# Minibinder variants against a DUF1440 domain-containing protein

The target is a DUF1440 domain-containing protein from Actinomycetota.

Target sequence: MSRSRTTPLGAVIKGLVAGAIGTAVMTAYQLAVANAMGSGPSNVPGEVGKRVLEGVFQREVSDEQVEQLTNPVHVIYGVSWGPLYGIVQSSLSRGSGRHGLAFGTAVWGASLVQLPAMKLAPPVWEMSPSSIALDLSYHLVYGIGVAAAYAAIDR

Starting minibinder: NDDDEEKREEHVSIIFTTYANQLQELTDFVQSKKDEGLDDDEDLIKALAKFVKLHTDLFFLVVSET

Folding the sequences together gives this model.
Amino acid sequence: MSRSRTTPLGAVIKGLVAGAIGTAVMTAYQLAVANAMGSGPSNVPGEVGKRVLEGVFQREVSDEQVEQLTNPVHVIYGVSWGPLYGIVQSSLSRGSGRHGLAFGTAVWGASLVQLPAMKLAPPVWEMSPSSIALDLSYHLVYGIGVAAAYAAIDR
Amino acid sequence: NDDDEEKREEHVSIIFTTYANQLQELTDFVQSKKDEGLDDDEDLIKALAKFVKLHTDLFFLVVSET
């Protein structure tokens, strides 16, 4: 039997599913925190979707459509990291919580570059320590969720 | 407008092609590490750095304005 348990295509597919599950887990955590703090949901994902639809797909996007786009764009963004995780994890020994934490931290670090470059979030040096810690915790939950889901699928 | 639609179709095609190429590039990188038989944290860190770069490049391609 092959030492590798997953083909490249299989890693991509398992990663997509794991990414979706990790995104769902992260979303539930974000909603629970938002409710506990009495804050409203973020429309940053919807603003990203607006820029994509207007810039790449040449479509007009109203303010109402931004709110409707927030969940789909959030899911697409979270799922888009999944195949990358799957490809990397397929080359390593059995996954662990450590792999999920490393992945979540890497995704978090990428978002610190991506969102401020679009003027959709402040640069990290303008964020309070509590905001930074909270944002990191969202992505750590995401990473653990992805790793756990991938390990379950990859049995 | 025909020019606008052609530009949109070209952008969409570039985005999908770029992502597919990035998945292949990451796959090739990861396969080279598996062929070496190494399973350590340094290889994980290098792979994570690579996919962060790839995703960021795709992200800017997708959200770039013209």
């Amino acid at each position: 039997m092959s030492r590798s348990r997953t083909t490249p295509l299989g890693a991509v597919i398992k990663g997509l599913v794991a990414g979706a599950i990790g995104t769902a887990v992260m979303t539930a955590y974000q909603l629970a925190v938002a409710n506990a703090m009495g804050s409203g949901p973020s429309n940053v994902p919807g603003e990203v979707g607006k820029r994509v639809l207007e810039g790449v797909f040449q479509r007009e996007v109203s303010d109402e459509q931004v709110e409707q786009l927030t969940n789909p764009v959030h899911v697409i963004y979270g799922v888009s990291w999944g195949p990358l995780y799957g490809i990397v994890q397929s080359s390593l020994s059995r996954g662990s919580g450590r792999h999920g934490l490393a992945f979540g931290t890497a995704v978090w670090g990428a978002s610190l570059v991506q969102l401020p470059a679009m003027k959709l979030a402040p640069p990290v040096w303008e964020m309070s320590p509590s905001s930074i810690a909270l944002d990191l915790s969202y992505h750590l939950v995401y990473g653990i969720g992805v790793a756990a889901a991938y390990a379950a699928i990859d049995r | 407008n025909d020019d606008d639609e052609e530009k949109r179709e070209e952008h969409v095609s570039i985005i999908f092609t770029t992502y597919a190429n990035q998945l292949q590039e990451l796959t090739d990188f990861v396969q080279s590490k598996k062929d070496e038989g190494l399973d350590d944290d340094e290889d994980l860190i290098k792979a994570l750095a690579k996919f962060v770069k790839l995703h960021t490049d795709l992200f800017f391609l997708v959200v770039s304005e013209t």

All structures here are predicted, and every change in binding is a computer's estimate from them rather than a measurement.

## D41Y

The first candidate, D41Y in the binder's helix 2, ranks lower than the starting design. D41 forms a salt bridge with target R98, whereas the tyrosine variant cannot be placed reliably on the target. A bulky aromatic ring may fit poorly at this charged spot. The starting design remains the template, the best design so far on which each new mutation is made.

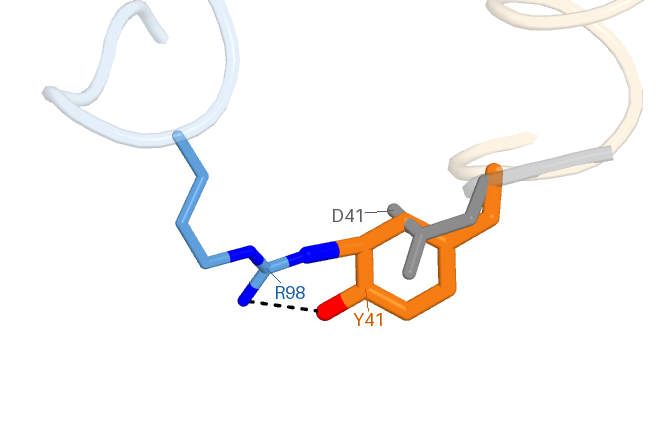
D41Y beside target R98, with the old side chain in gray, the new one in orange and target residues in blue. Each close-up shows one of several predicted models, with close polar atoms joined by dashes; some don't hold up in repeat predictions, and the text doesn't count them.

## F59N

F59N, also in helix 2, is expected to reduce affinity. The phenylalanine sits among target V48, Y77, Q114 and M118. The mutant's binding geometry is uncertain, but a small, polar asparagine probably cannot fill this largely hydrophobic pocket. F59 stays.

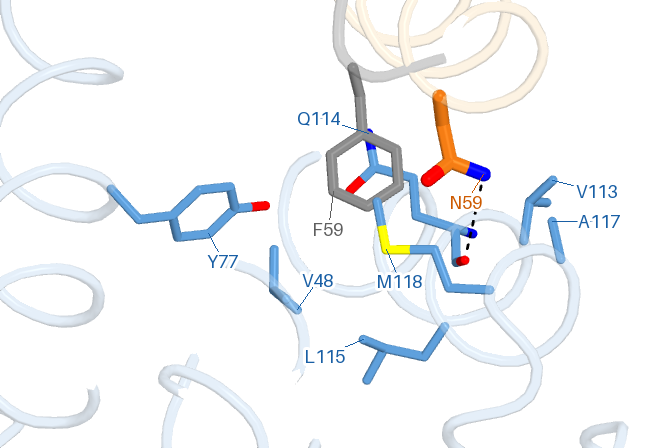
F59N among target residues including V48, Y77, Q114 and M118.

## E65F

With E65F in the C-terminal tail, the candidate is expected to be a stronger binder. It trades a salt bridge to target R51 for packing against target V56. In helix 1, binder D4 and K7 also reach target Q58, and binder H11 hydrogen-bonds to the backbone of target G55. These gains appear to outweigh the bridge and some lost packing by binder L44 and F60. E65F enters the template.

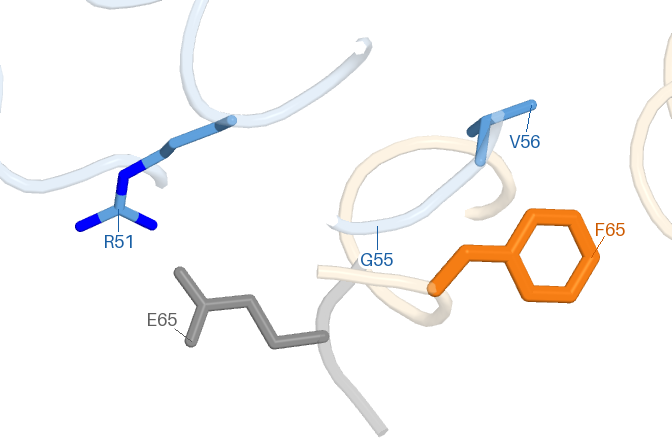
E65F with target R51, G55 and V56.

## L23M

The helix 1 mutation L23M ranks lower and is dropped. Leucine touches target V12, P83 and I87, while methionine misses P83, and binder F51, H55 and F59 also lose some packing. Both side chains are hydrophobic, so leucine's branched shape may be what suits this patch.

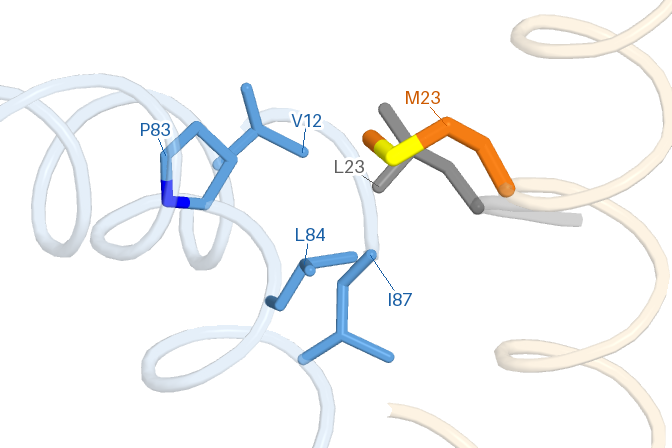
L23M near target V12, P83, L84 and I87.

## L44D

L44D in helix 2 is expected to give a much weaker binder. Leucine only grazes target V88, L92, R98, H99 and A102, yet with aspartate no dependable complex emerges. A likely cause is the cost of partly burying a charge beside nonpolar side chains, which can be high even where packing is light. The template keeps L44.

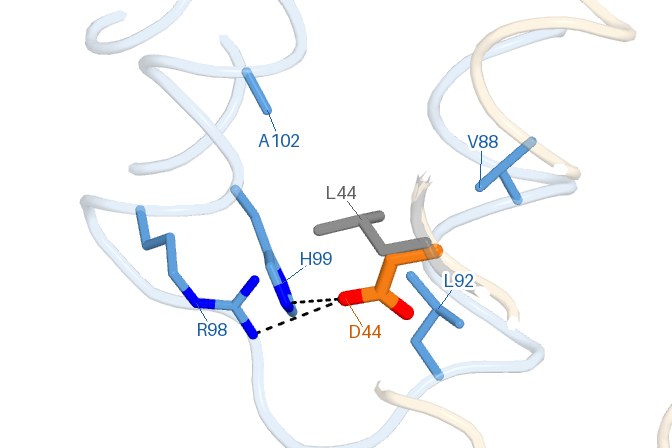
L44D with target V88, L92, R98, H99 and A102.

## D43I

The candidate carrying D43I in helix 2 ranks higher. Aspartate has no lasting partner on the target, whereas isoleucine rests against target L92. Binder D40 also engages target L92 and S93, with a hydrogen bond to the S93 backbone. The added nonpolar surface plausibly settles this end of the helix against the target loop, and D43I is carried forward.

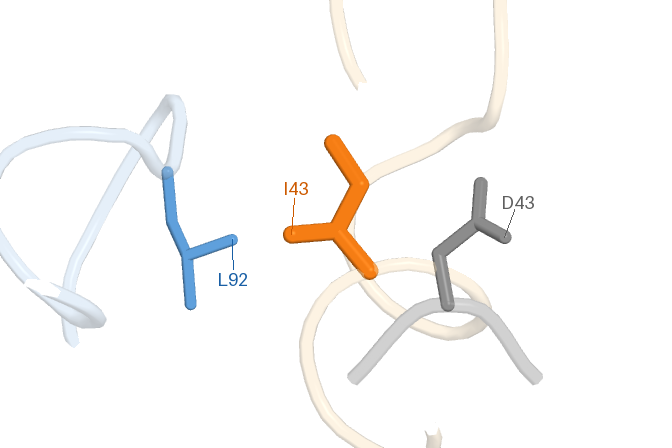
D43I next to target L92.

## T56F

T56F in helix 2 is expected to reduce affinity sharply. Threonine's hydrogen bond to target Q114 gives way to ring contacts with target A110 and V113, while binder L23 and V30 lose packing on the other helix. Besides removing a polar partner, the large ring may push the binder out of position. T56 is retained.

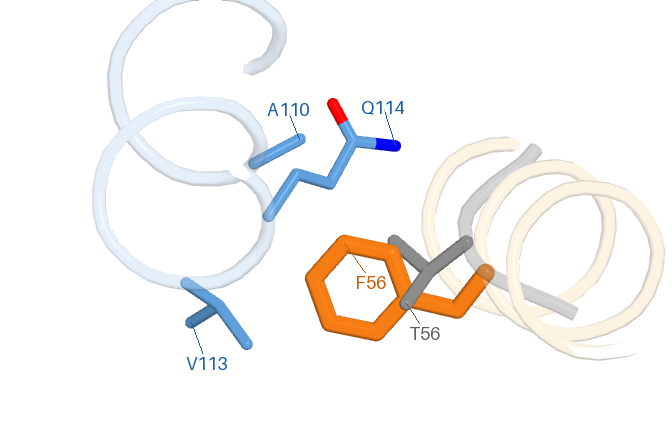
T56F with target A110, V113 and Q114.

## D41S

D41S ranks about level with the template and is not adopted. Serine gives up the salt bridge to target R98 and finds no steady replacement. The bridge therefore seems dispensable, which points to tyrosine's bulk as the earlier problem at this position.

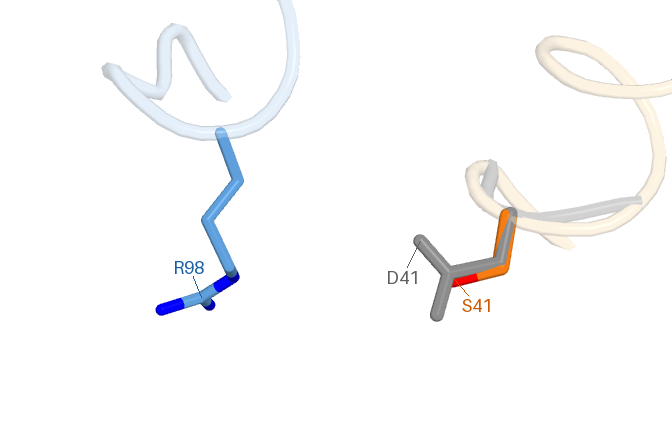
D41S beside target R98.

## D41E

Lengthening the same side chain with D41E leaves expected affinity about the same. Glutamate hydrogen-bonds to target H99 instead of pairing with target R98. The position appears to accept several polar arrangements, and the template stays as it is.

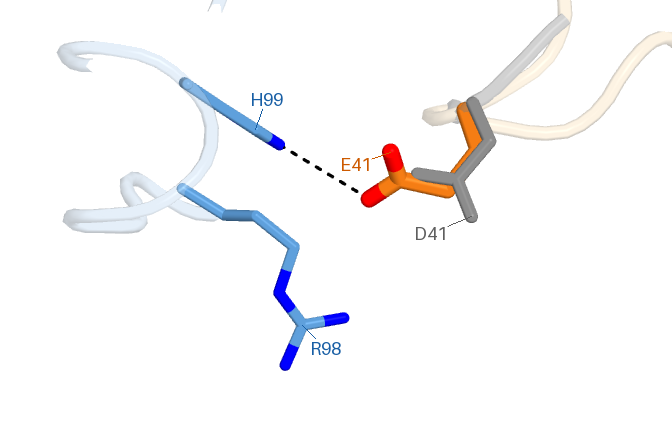
D41E with target R98 and H99.

## T66N

At the binder's last residue, T66N is expected to enhance affinity. Threonine lies against target R51 and G55, while asparagine uses its backbone to hydrogen-bond to target Q58. Binder H55 gains a hydrogen bond to target W81, binder T56 and F60 meet target Q114, and binder R8 no longer sits near the like charge of target R59. The benefit may come from a small overall shift more than from the amide side chain. This candidate becomes the template.

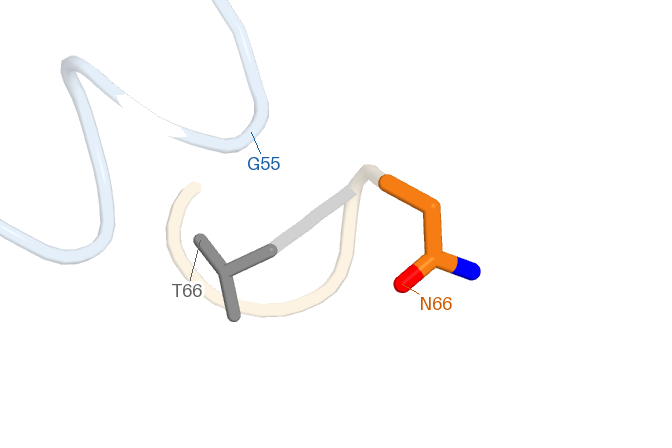
T66N near target G55, with the previous binder superimposed on the new pose.

## D4H

D4H, early in helix 1, makes no clear difference to the ranking. Histidine touches target Q58 as aspartate does, suggesting that this contact needs no negative charge. Binder V30 parts from target V88 at no evident cost. D4 remains.

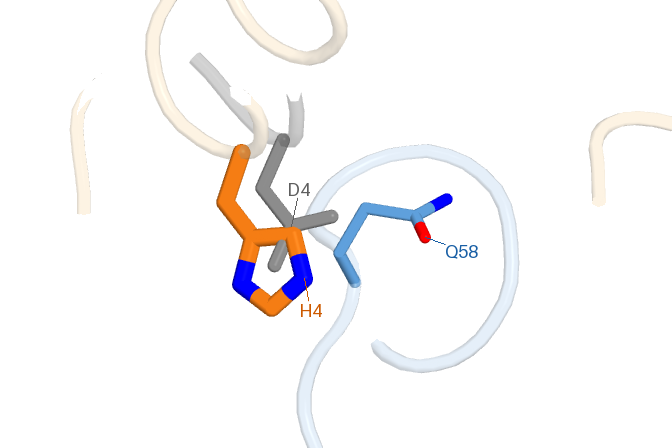
D4H beside target Q58.

## V62M

The V62M candidate, altered near the end of helix 2, is expected to be a weaker binder. Either side chain contacts target V52, but binder D4 and N66 both lose hold of target Q58, while binder R8 gains a hydrogen bond to the backbone of target F57. The longer methionine may disturb how the binder's two ends meet the target. The mutation is set aside.

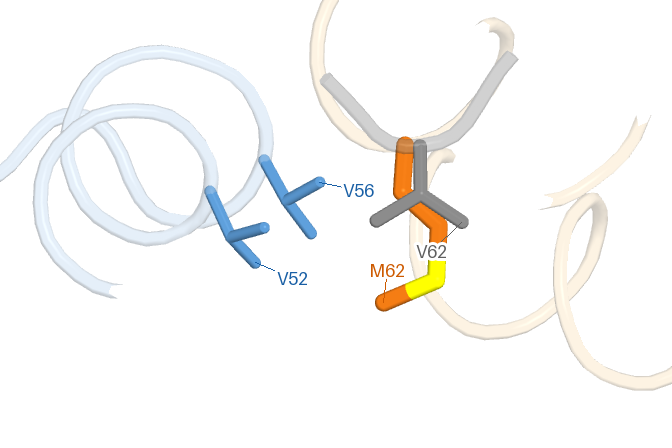
V62M with target V52 and V56.

## Y19Q

Y19Q in helix 1 ranks below the template. Tyrosine both hydrogen-bonds to the backbone of target S80 and leans on target P83, and glutamine sustains neither contact. Binder V12 and L23 also lose packing, which new hydrogen bonds from binder H11 and K34 apparently do not offset. The ring's reach and rigidity probably matter, and Y19 stays.

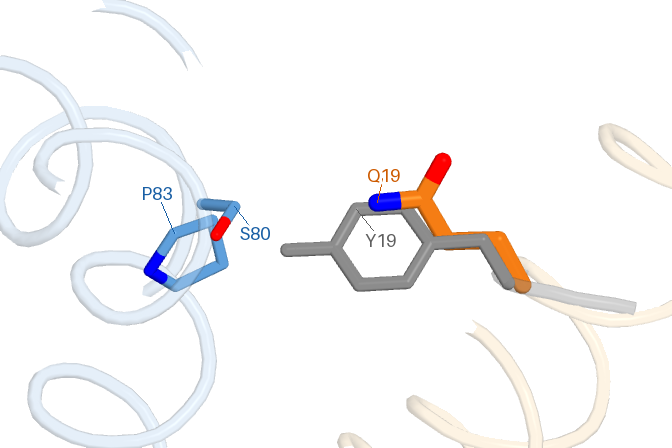
Y19Q with target S80 and P83.

## T27E

With T27E in helix 1, the candidate is expected to bind about as well as the template. Glutamate preserves the contact with target P8. Binder K34 gains a hydrogen bond to the backbone of target S91 while binder L23 and V30 lose packing, changes that may cancel. T27E is not carried forward.

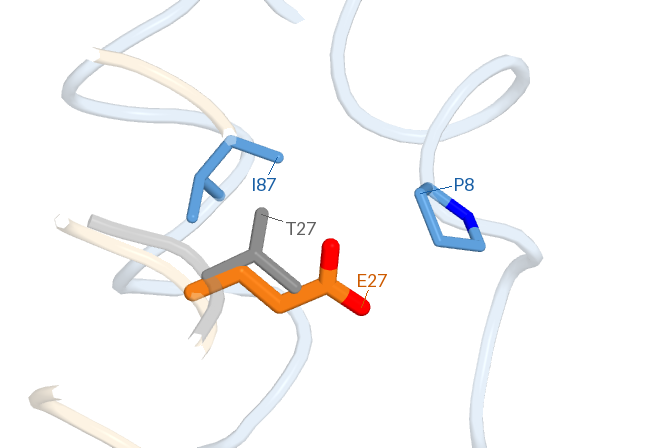
T27E near target P8 and I87.

## D4E

D4E ranks alongside the template, which is left unchanged. As with histidine, the contact with target Q58 persists and binder V30 separates from target V88. Three different side chains now serve similarly at position 4, so it looks permissive.

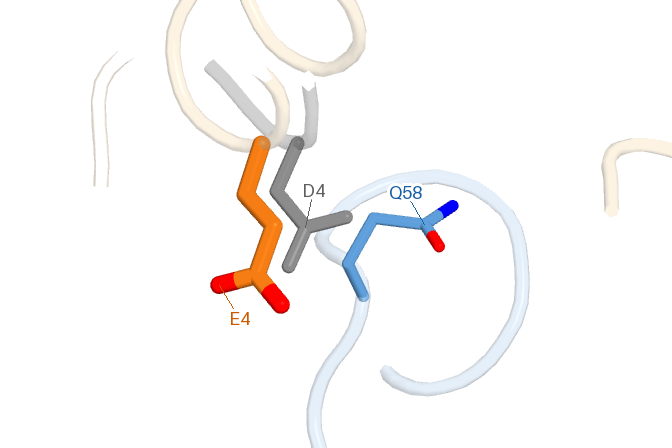
D4E beside target Q58.

## F60L

F60L in helix 2 is expected to have little effect on affinity. Phenylalanine contacts target Q114, A117 and M118, whereas leucine only brushes A117. The contacts do not explain why this loss is tolerated. F60 stays in the template.

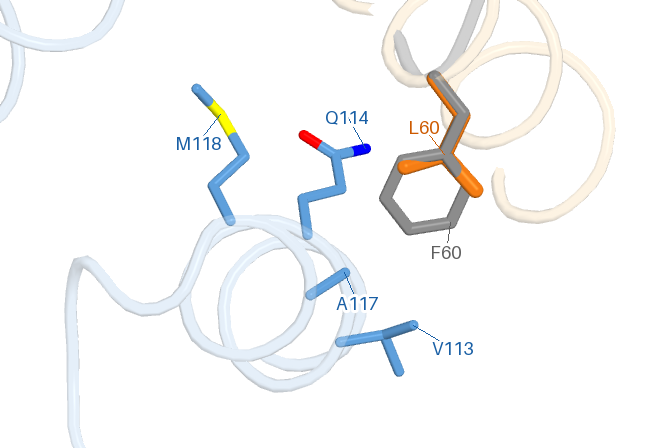
F60L with target V113, Q114, A117 and M118.

## H55L

A weaker binder is expected from H55L in helix 2. Histidine nestles among target Y77, S80, W81 and L84 and hydrogen-bonds to target S80, W81 and Q114. Leucine retains only the packing with W81 and L84, and binder V30, T56 and F59 lose contacts too. This site seems to need polar atoms as well as a good fit, and H55 is kept.

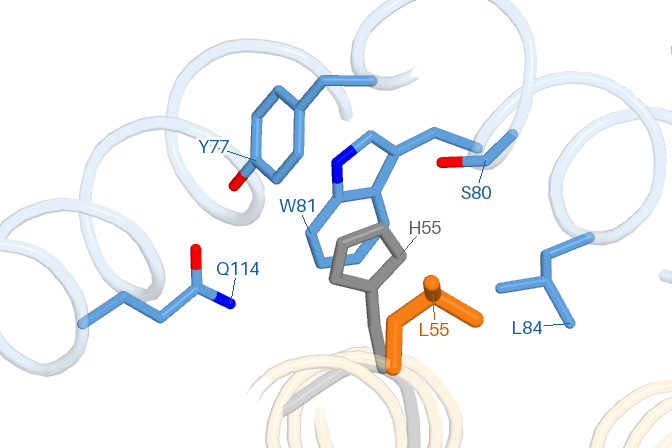
H55L among target Y77, S80, W81, L84 and Q114.

## F51A

F51A in helix 2 ranks higher and is adopted. Phenylalanine contacts target W81, L84, V88 and F103, while alanine reaches only L84, and binder V30 also loses target V88. The contacts alone do not account for the gain. The ring may have crowded the interface, or alanine's preference for helices may help.

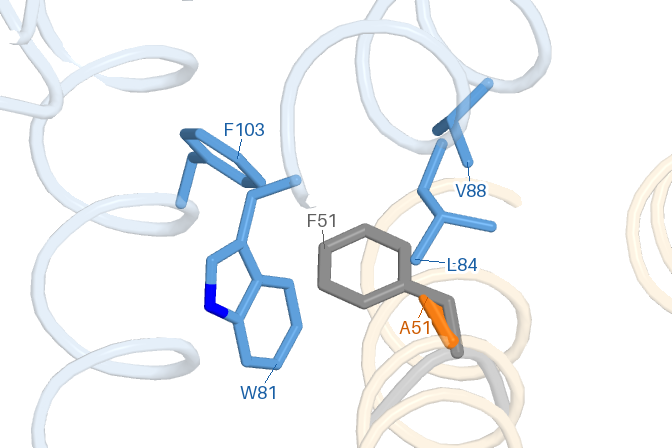
F51A with target W81, L84, V88 and F103.

## E65F, D43I, T66N and F51A together

The best design of the series combines these four mutations and ranks far higher than the starting minibinder.

Final sequence: NDDDEEKREEHVSIIFTTYANQLQELTDFVQSKKDEGLDDDEILIKALAKAVKLHTDLFFLVVSFN

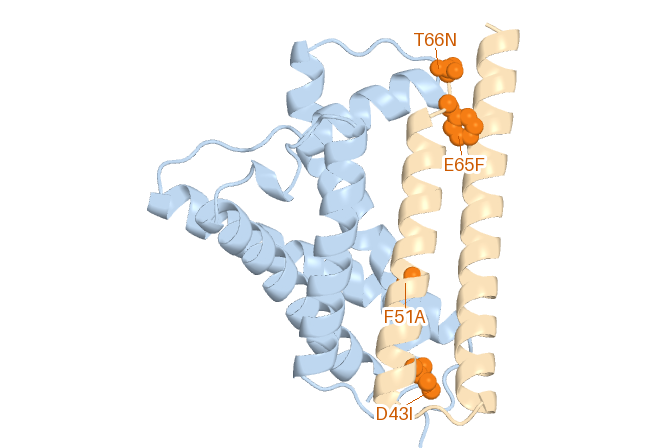
The final complex, with the target in pale blue, the binder in pale orange and the side chains that differ from the start as orange spheres.

## What this target wants from a binder

The predictions favor two helices that present a mostly hydrophobic face around a polar center. At that center, binder H55 hydrogen-bonds to target S80, W81 and Q114, binder T56 to target Q114, and binder Y19 to the backbone of target S80. Around it, they favor a branched leucine at binder position 23, a nonpolar residue at 44 and a large hydrophobic ring at 59, although each of these six positions is compared with only one alternative.

Toward the edges, predicted affinity benefits from hydrophobic side chains at binder positions 43 and 65, facing target L92 and V56, and from asparagine at 66. At binder position 51, a small alanine is preferred to phenylalanine despite making fewer contacts. Positions 4, 27 and 41 tolerate the histidine, serine or glutamate replacements tried there, and 60 accepts leucine. Neither starting salt bridge appears essential.

On the binder, the predictions argue most strongly against a negative charge at 44 and a bulky ring at 56. They also disfavor tyrosine at 41, methionine at 23 or 62, amides in place of the rings at 19 and 59, and a purely nonpolar side chain at 55.